# Mutating a minibinder against a Toprim domain protein

The target is a Toprim domain-containing protein, or possibly one domain of it, from a Candidatus Aenigmatarchaeota archaeon. Its largely helical site mixes hydrophobic and charged residues.

Target sequence: MNMKIEPETREFKEVIDELNHCTVIVEGKNDANALKKLGVNIKNIVKINSRPLAEVVYRISETRKATEVVILTDFDQEGRRIASRLRVLLQRYKIHVNSSLRRSVMRFGRTRIEDLKNIIKEDDHYGKVGTDFHKISHKSENKNKRYSRKTRRDRGDFWSN

Starting minibinder: QSEDERLIQFLEGMLYFLNKMLRGYEKGGSEFDAEDAARIRQLIARTKRQLAEARARKARRNQ

A model of the two together, with the target as the first chain:
């Protein structure tokens, strides 16, 4: 049954890299802070903060129309309802919504802690936060780490596109 | 700054999302199944232990 020995740790790191090429919508500040702690750049994160969803989408359309959007509202029924409304609104502006990446975030619960520690150690990026933070936050480095190719899970992934 | 500080932040973010996922399962609207919920609970417990250990190491280092 062990279908692959391949890279559970790389899947987590690849998910974070992909999020850093998207606009990520979350419900509030605590969600945003948690994503920042996981390595998502704060400039990629848009918080709803109880604002009308149309206002959130309009602001995205003004400044971020070219990037994909990932909706990371809560995973319960209410969070899915909000995500569905956001998708309709975003589509009116012809903004692409990446539903498969949302599902990939849910695989965080399948990642072992030991593998996550190794990811942290391998990320030289931590050492360059200081002076390099002249808005160089989305360095090409993130792109390189993302493009390993489609190593789709053969199974055990309960989420489809 | 330190490895412990980075690990503490990472574990805090992971724990936040793991708890959010588990709450979704418990409310009956989750996109997870029972096997995933069991893994989330185990990972939460381990994450809490490692977070406590990292915090203890940081406190001793700052003495």
């Amino acid at each position: 049954m062990n279908m692959k020995i391949e890279p559970e740790t790389r899947e987590f790191k690849e998910v974070i890299d992909e999020l850093n090429h998207c606009t990520v919508i979350v419900e509030g500040k605590n969600d945003a802070n948690a994503l920042k702690k996981l390595g998502v750049n704060i400039k990629n994160i848009v918080k709803i903060n109880s604002r009308p969803l149309a206002e959130v989408v309009y602001r995205i359309s003004e400044t971020r129309k070219a990037t994909e959007v990932v909706i990371l509202t809560d995973f319960d029924q209410e969070g899915r309802r909000i995500a569905s409304r956001l998708r309709v609104l975003l589509q009116r502006y012809k903004i692409h919504v990446n539903s498969s990446l949302r599902r990939s975030v849910m695989r965080f619960g399948r990642t072992r802690i030991e593998d996550l520690k190794n990811i942290i150690k391998e990320d030289d990026h931590y050492g360059k936060v200081g002076t390099d933070f002249h808005k160089i936050s989305h360095k090409s480095e993130n792109k390189n780490k993302r493009y390993s190719r489609k190593t789709r899970r053969d199974r055990g992934d309960f989420w489809s596109n | 700054q330190s490895e412990d500080e980075r690990l503490i932040q990472f574990l805090e973010g992971m724990l936040y999302f793991l708890n959010k996922m588990l709450r979704g399962y418990e409310k009956g609207g989750s996109e997870f199944d029972a096997e995933d919920a069991a893994r989330i609970r185990q990972l939460i417990a381990r994450t809490k232990r490692q977070l406590a250990e990292a915090r203890a190491r940081k406190a001793r280092r700052n003495q």

All structures, and all verdicts on whether binding rises, falls or holds, are computed rather than measured. Each mutant is made from, and compared with, the working design: the best binder so far.

## Isoleucine in place of Gly13

Q: Gly13, in the binder's first helix, grazes target Ala34, Lys37 and Leu38. What does this mutation do to binding?

A: It greatly impairs predicted binding. No reliable pose emerges, perhaps because a branched side chain cannot fit here.

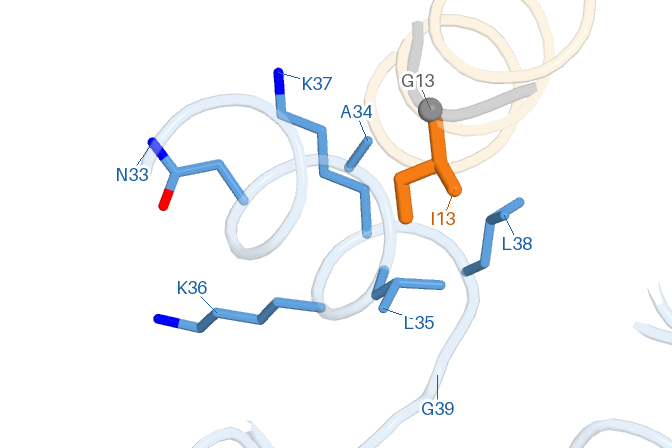
Isoleucine (orange) in place of Gly13 (gray), overlaid near target Ala34, Lys37 and Leu38 (blue). In every panel, a dashed line is a polar contact in that particular model; the text counts only contacts that most of the models share.

## Glutamine in place of Gly13, tryptophan in place of Phe17, proline in place of Arg46

Q: Phe17 rests on target Ala34, Leu35 and Leu38, beside Gly13's light contacts; Arg46 grazes target Ile113. Does this mutant bind more or less avidly?

A: Far less avidly, the prediction suggests, with no dependable pose. Crowding or a proline-disrupted second helix could be responsible.

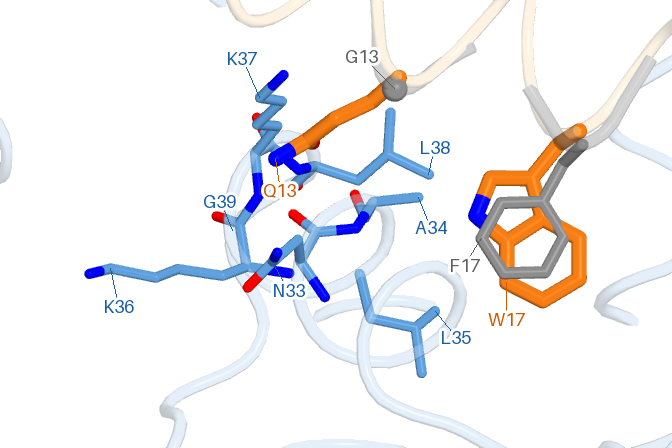
Glutamine and tryptophan at binder positions 13 and 17, overlaid near target Ala34 and Leu38.

## Isoleucine in place of Arg6, arginine in place of Glu31

Q: Arg6 has no steady partner; loop residue Glu31 touches target Arg80, Met106 and Trp159 and pairs with Arg102. Is the binder improved?

A: It appears not; predicted binding worsens sharply, leaving the pose uncertain. The target's arginines may repel the new one.

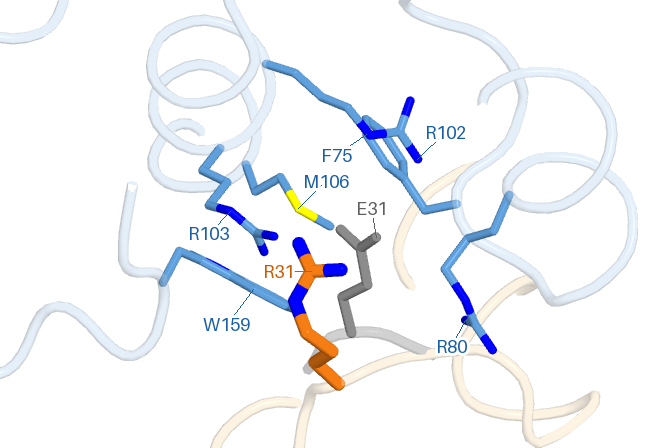
Arginine in place of Glu31, overlaid near target Arg80 and Arg102.

## Phenylalanine in place of Tyr16, glutamate in place of Asp33

Q: Tyr16 touches target Asn30 and Ala34 and hydrogen-bonds to Asp31; Asp33 lacks lasting contacts. True or false: these mutations would favor binding.

A: False; they are predicted to disfavor it strongly, and no trustworthy pose results. Losing the tyrosine hydroxyl is a plausible cause.

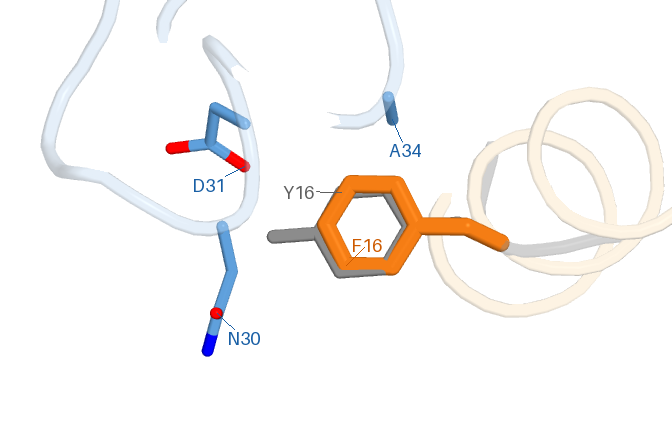
Phenylalanine in place of Tyr16, overlaid near target Asp31.

## Glutamate in place of Leu7, tyrosine in place of Met21

Q: Leu7 meets target Lys117, and Met21 meets target Phe75 and Met106. What happens to binding?

A: Modelled binding is severely impaired and the pose unresolved. Glutamate sacrifices hydrophobic surface and tyrosine may be too bulky; either could matter.

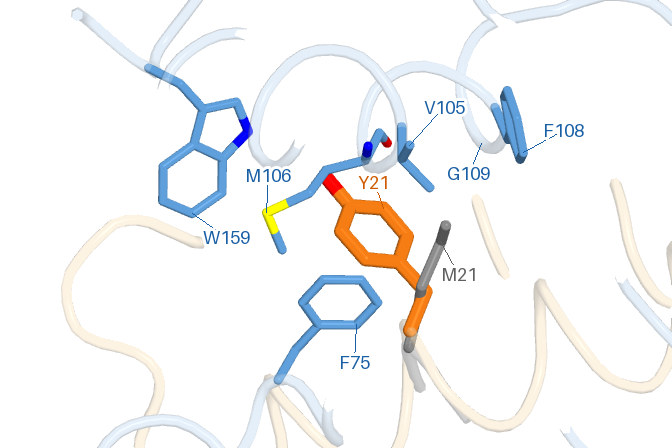
Tyrosine in place of Met21, overlaid near target Phe75 and Met106.

## Phenylalanine in place of Leu11, leucine in place of Glu35

Q: Leu11 brushes target Ile113, while Glu35 has no regular partner. Is binding more or less avid afterward?

A: Much less avid, by prediction. No convincing pose appears, and the sparse original contacts do not explain why.

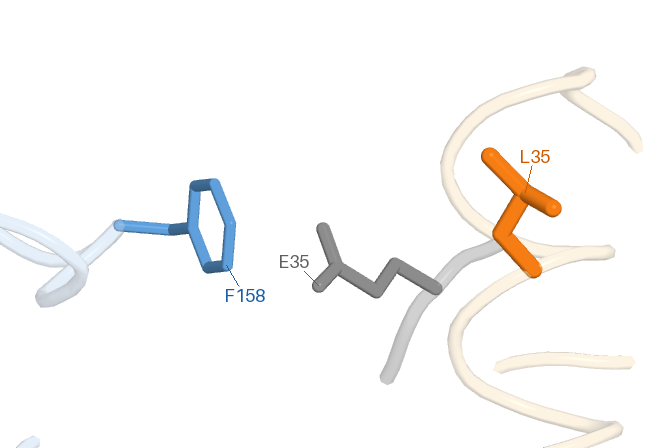
Leucine in place of Glu35, overlaid near target Phe158.

## Phenylalanine in place of Leu7, threonine in place of Asp33

Q: Leu7 lies against target Lys117; Asp33, in the loop, makes no steady contact. Do these mutations improve the binder?

A: It appears so; predicted binding improves, and both enter the working design. The pose shifts, with Phe7 on target Ile120 and Thr33 still unengaged. Hydrophobic packing may explain the gain, though neither mutation is tested alone.

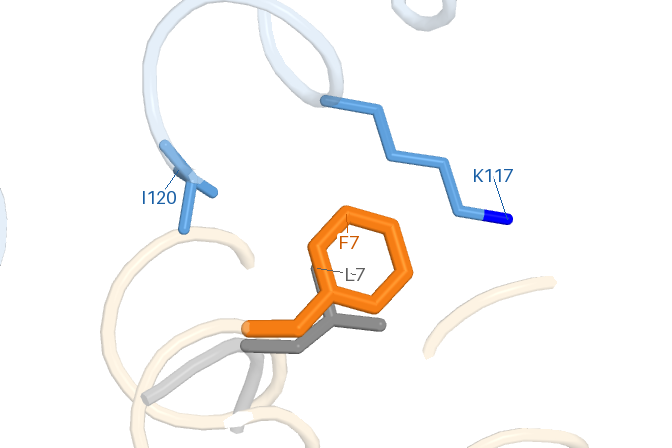
Phenylalanine in place of Leu7, with target Lys117 and Ile120.

## Tyrosine in place of Phe10, asparagine in place of Lys20

Q: Phe10 contacts target Phe12 and Leu38; Lys20 forms salt bridges with target Asp31 and Asp74. True or false: this pair would favor binding.

A: False; computed binding falls steeply, without a credible pose. A buried hydroxyl or lost charge pairing could each be costly.

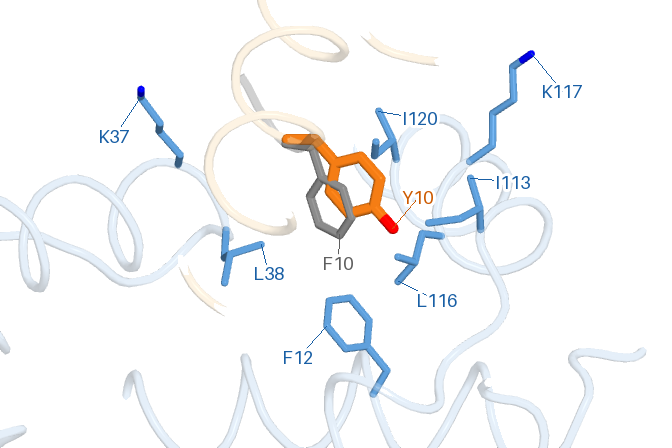
Tyrosine in place of Phe10, overlaid near target Phe12 and Leu38.

## Phenylalanine in place of Arg6, tyrosine in place of Phe17, methionine in place of Glu31

Q: Arg6 is unengaged, Phe17 contacts target Ala34, Leu35 and Leu38, and Glu31 touches target Met106. How does binding respond?

A: It is predicted to suffer greatly, and the binder cannot be placed reliably. One possibility is that the hydrophobic patch tolerates tyrosine's hydroxyl poorly.

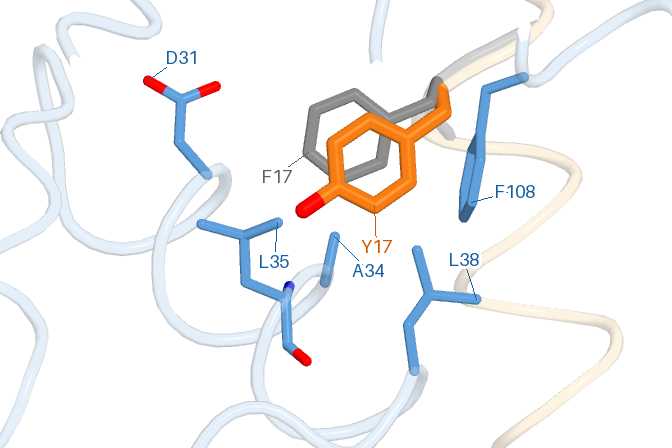
Tyrosine in place of Phe17, overlaid near target Leu35 and Leu38.

## Phenylalanine in place of Met14

Q: Met14 sits against target Phe108 and Leu116. Does the mutant bind more or less avidly?

A: More avidly, the model suggests, so it becomes the working design. Phe14 keeps both partners and adds target Thr111, probably filling the hydrophobic space better. The pose shifts, and binder Arg6 pairs with target Asp123.

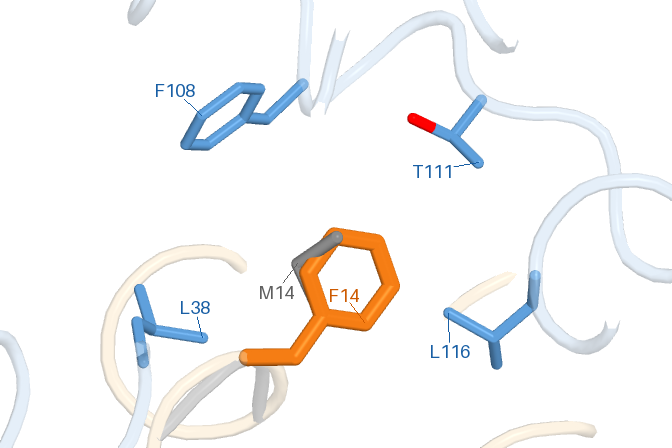
Phenylalanine in place of Met14, with target Phe108, Thr111 and Leu116.

## Serine in place of Arg46

Q: Arg46 now leans on target Ile113. Is the binder improved by this mutation?

A: It appears not; predicted binding hardly changes, and the working design stands. Serine also touches target Ile113, suggesting that arginine's length and charge are dispensable.

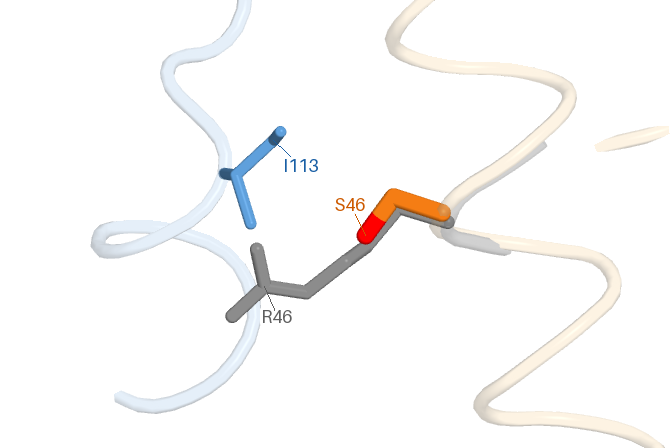
Serine in place of Arg46, with target Ile113.

## Methionine in place of Phe17

Q: Phe17 covers target Ala34, Leu35 and Leu38. True or false: methionine would favor binding.

A: False; binding is expected to stay about the same, so the mutation is set aside. In a shifted pose, Met17 only skims target Leu38 and Val105. A ring seems unnecessary here.

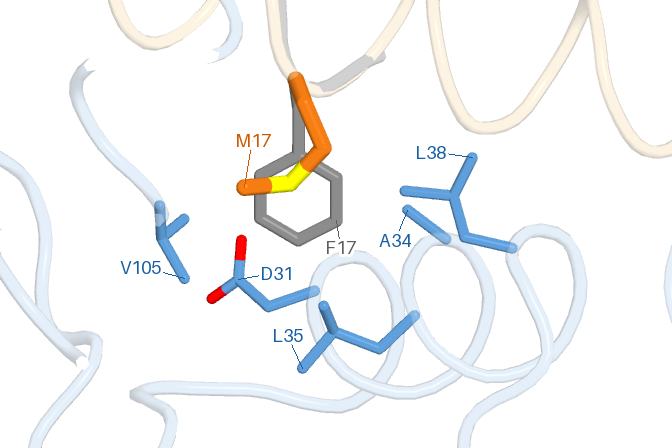
Methionine in place of Phe17, with target Leu38 and Val105.

## Methionine in place of Phe17, alanine in place of Leu43, serine in place of Arg46

Q: Phe17 covers that same patch, Leu43 contacts target Gly109, Thr111 and Ile113, and Arg46 also meets Ile113. What does this combination do?

A: It enhances predicted binding, and all three mutations are kept. Met17 contacts target Ala34 and Leu35, Ala43 meets target Gly109, and Ser46 grazes target Ile113. Smaller side chains may let the helices settle closer. Since the other two mutations were neutral separately, the gain probably needs Ala43, alone or in combination.

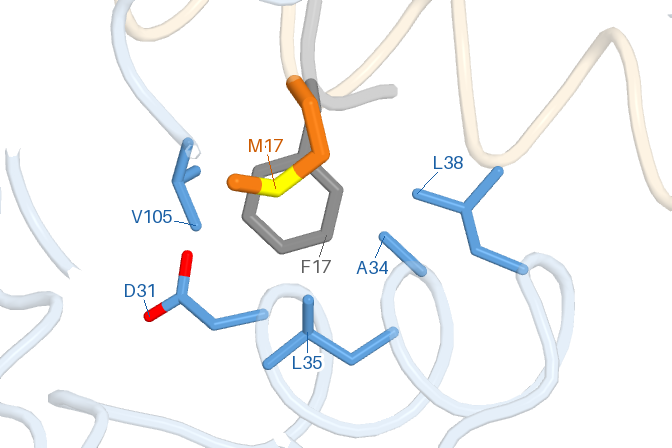
Methionine in place of Phe17, with target Ala34 and Leu35.

## Valine in place of Met21, glutamine in place of Arg39

Q: Met21 reaches target Phe75, Val105, Met106 and Phe108; Arg39 sits near the similarly charged target Arg110. Is binding now more or less avid?

A: Less avid, as modelled. Gln39 removes the charge clash, but Val21 reaches only target Phe75 and Met106, and salt bridges to target Asp76 and Arg80 disappear. Valine may be too short.

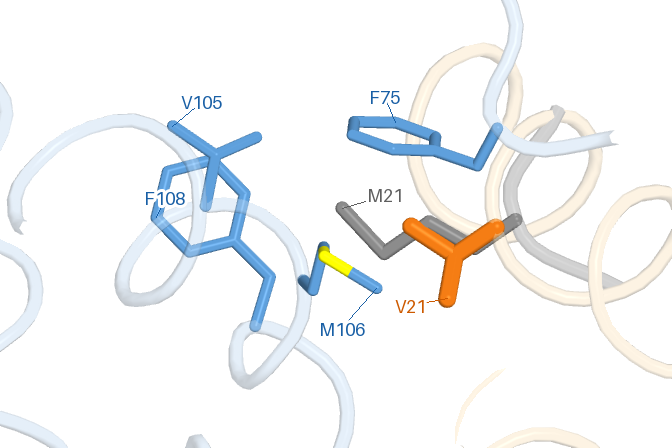
Valine in place of Met21, with target Phe75, Val105, Met106 and Phe108.

## Leucine in place of Tyr16

Q: Tyr16 still touches target Asn30 and Ala34 and hydrogen-bonds to Asp31. Does leucine improve the binder?

A: It appears not; predicted binding worsens greatly. The pose shifts, leaving Leu16 against target Ala34 and Lys37. The lost hydrogen bond likely matters, consistent with the earlier Phe16 mutant.

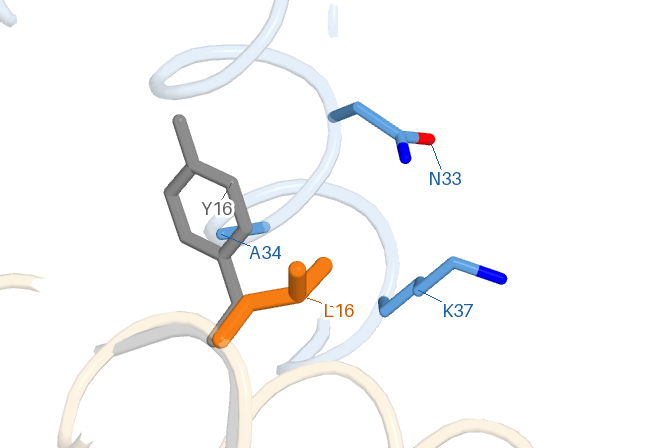
Leucine in place of Tyr16, with target Ala34 and Lys37.

## Tryptophan in place of Ser30, phenylalanine in place of Thr47

Q: Ser30 brushes target Phe75 and Arg80, and Thr47 brushes target Ile113. True or false: these mutations would favor binding.

A: False; they are predicted to disfavor it. Trp30 merely grazes target Arg80. Phe47 meets target Arg112 and Ile113 but may displace binder Leu11 and Phe14, which both lose that isoleucine.

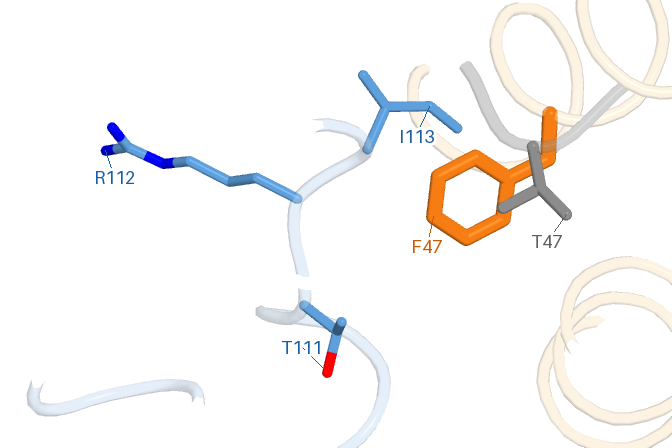
Phenylalanine in place of Thr47, with target Arg112 and Ile113.

## What this target wants from a binder

The best design carries Phe7, Phe14, Met17, Thr33, Ala43 and Ser46, and is predicted to bind far better than the start, with a confidently modelled interface.

Final sequence: QSEDERFIQFLEGFLYMLNKMLRGYEKGGSEFTAEDAARIRQAIASTKRQLAEARARKARRNQ

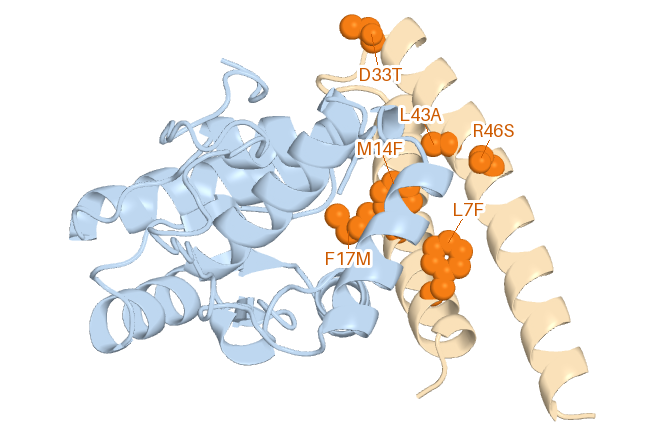
The final complex, with the target pale blue, the binder pale orange and mutated side chains as orange spheres.

The predictions favor a hydrophobic face on the binder's first helix. Phenylalanines at 7, 10 and 14 together cover target Phe12, Leu38, Phe108, Leu116 and Ile120. Methionine or phenylalanine suits position 17, and a long, flexible methionine suits 21.

They also favor keeping polar partners alongside: Tyr16 for target Asp31, Lys20 for target Asp31 and Asp74, and Glu31 for target Arg80 and Arg102. Of these, only Tyr16 is tested alone. Small residues fit at 43 and 46 in the second helix.

The predictions argue against bulk at binder position 13 and against losing Tyr16. More tentatively, since those mutations came in groups, they discourage larger, more polar rings at 10 and 17, positive charge at 31, and proline or added bulk where the second helix faces the target.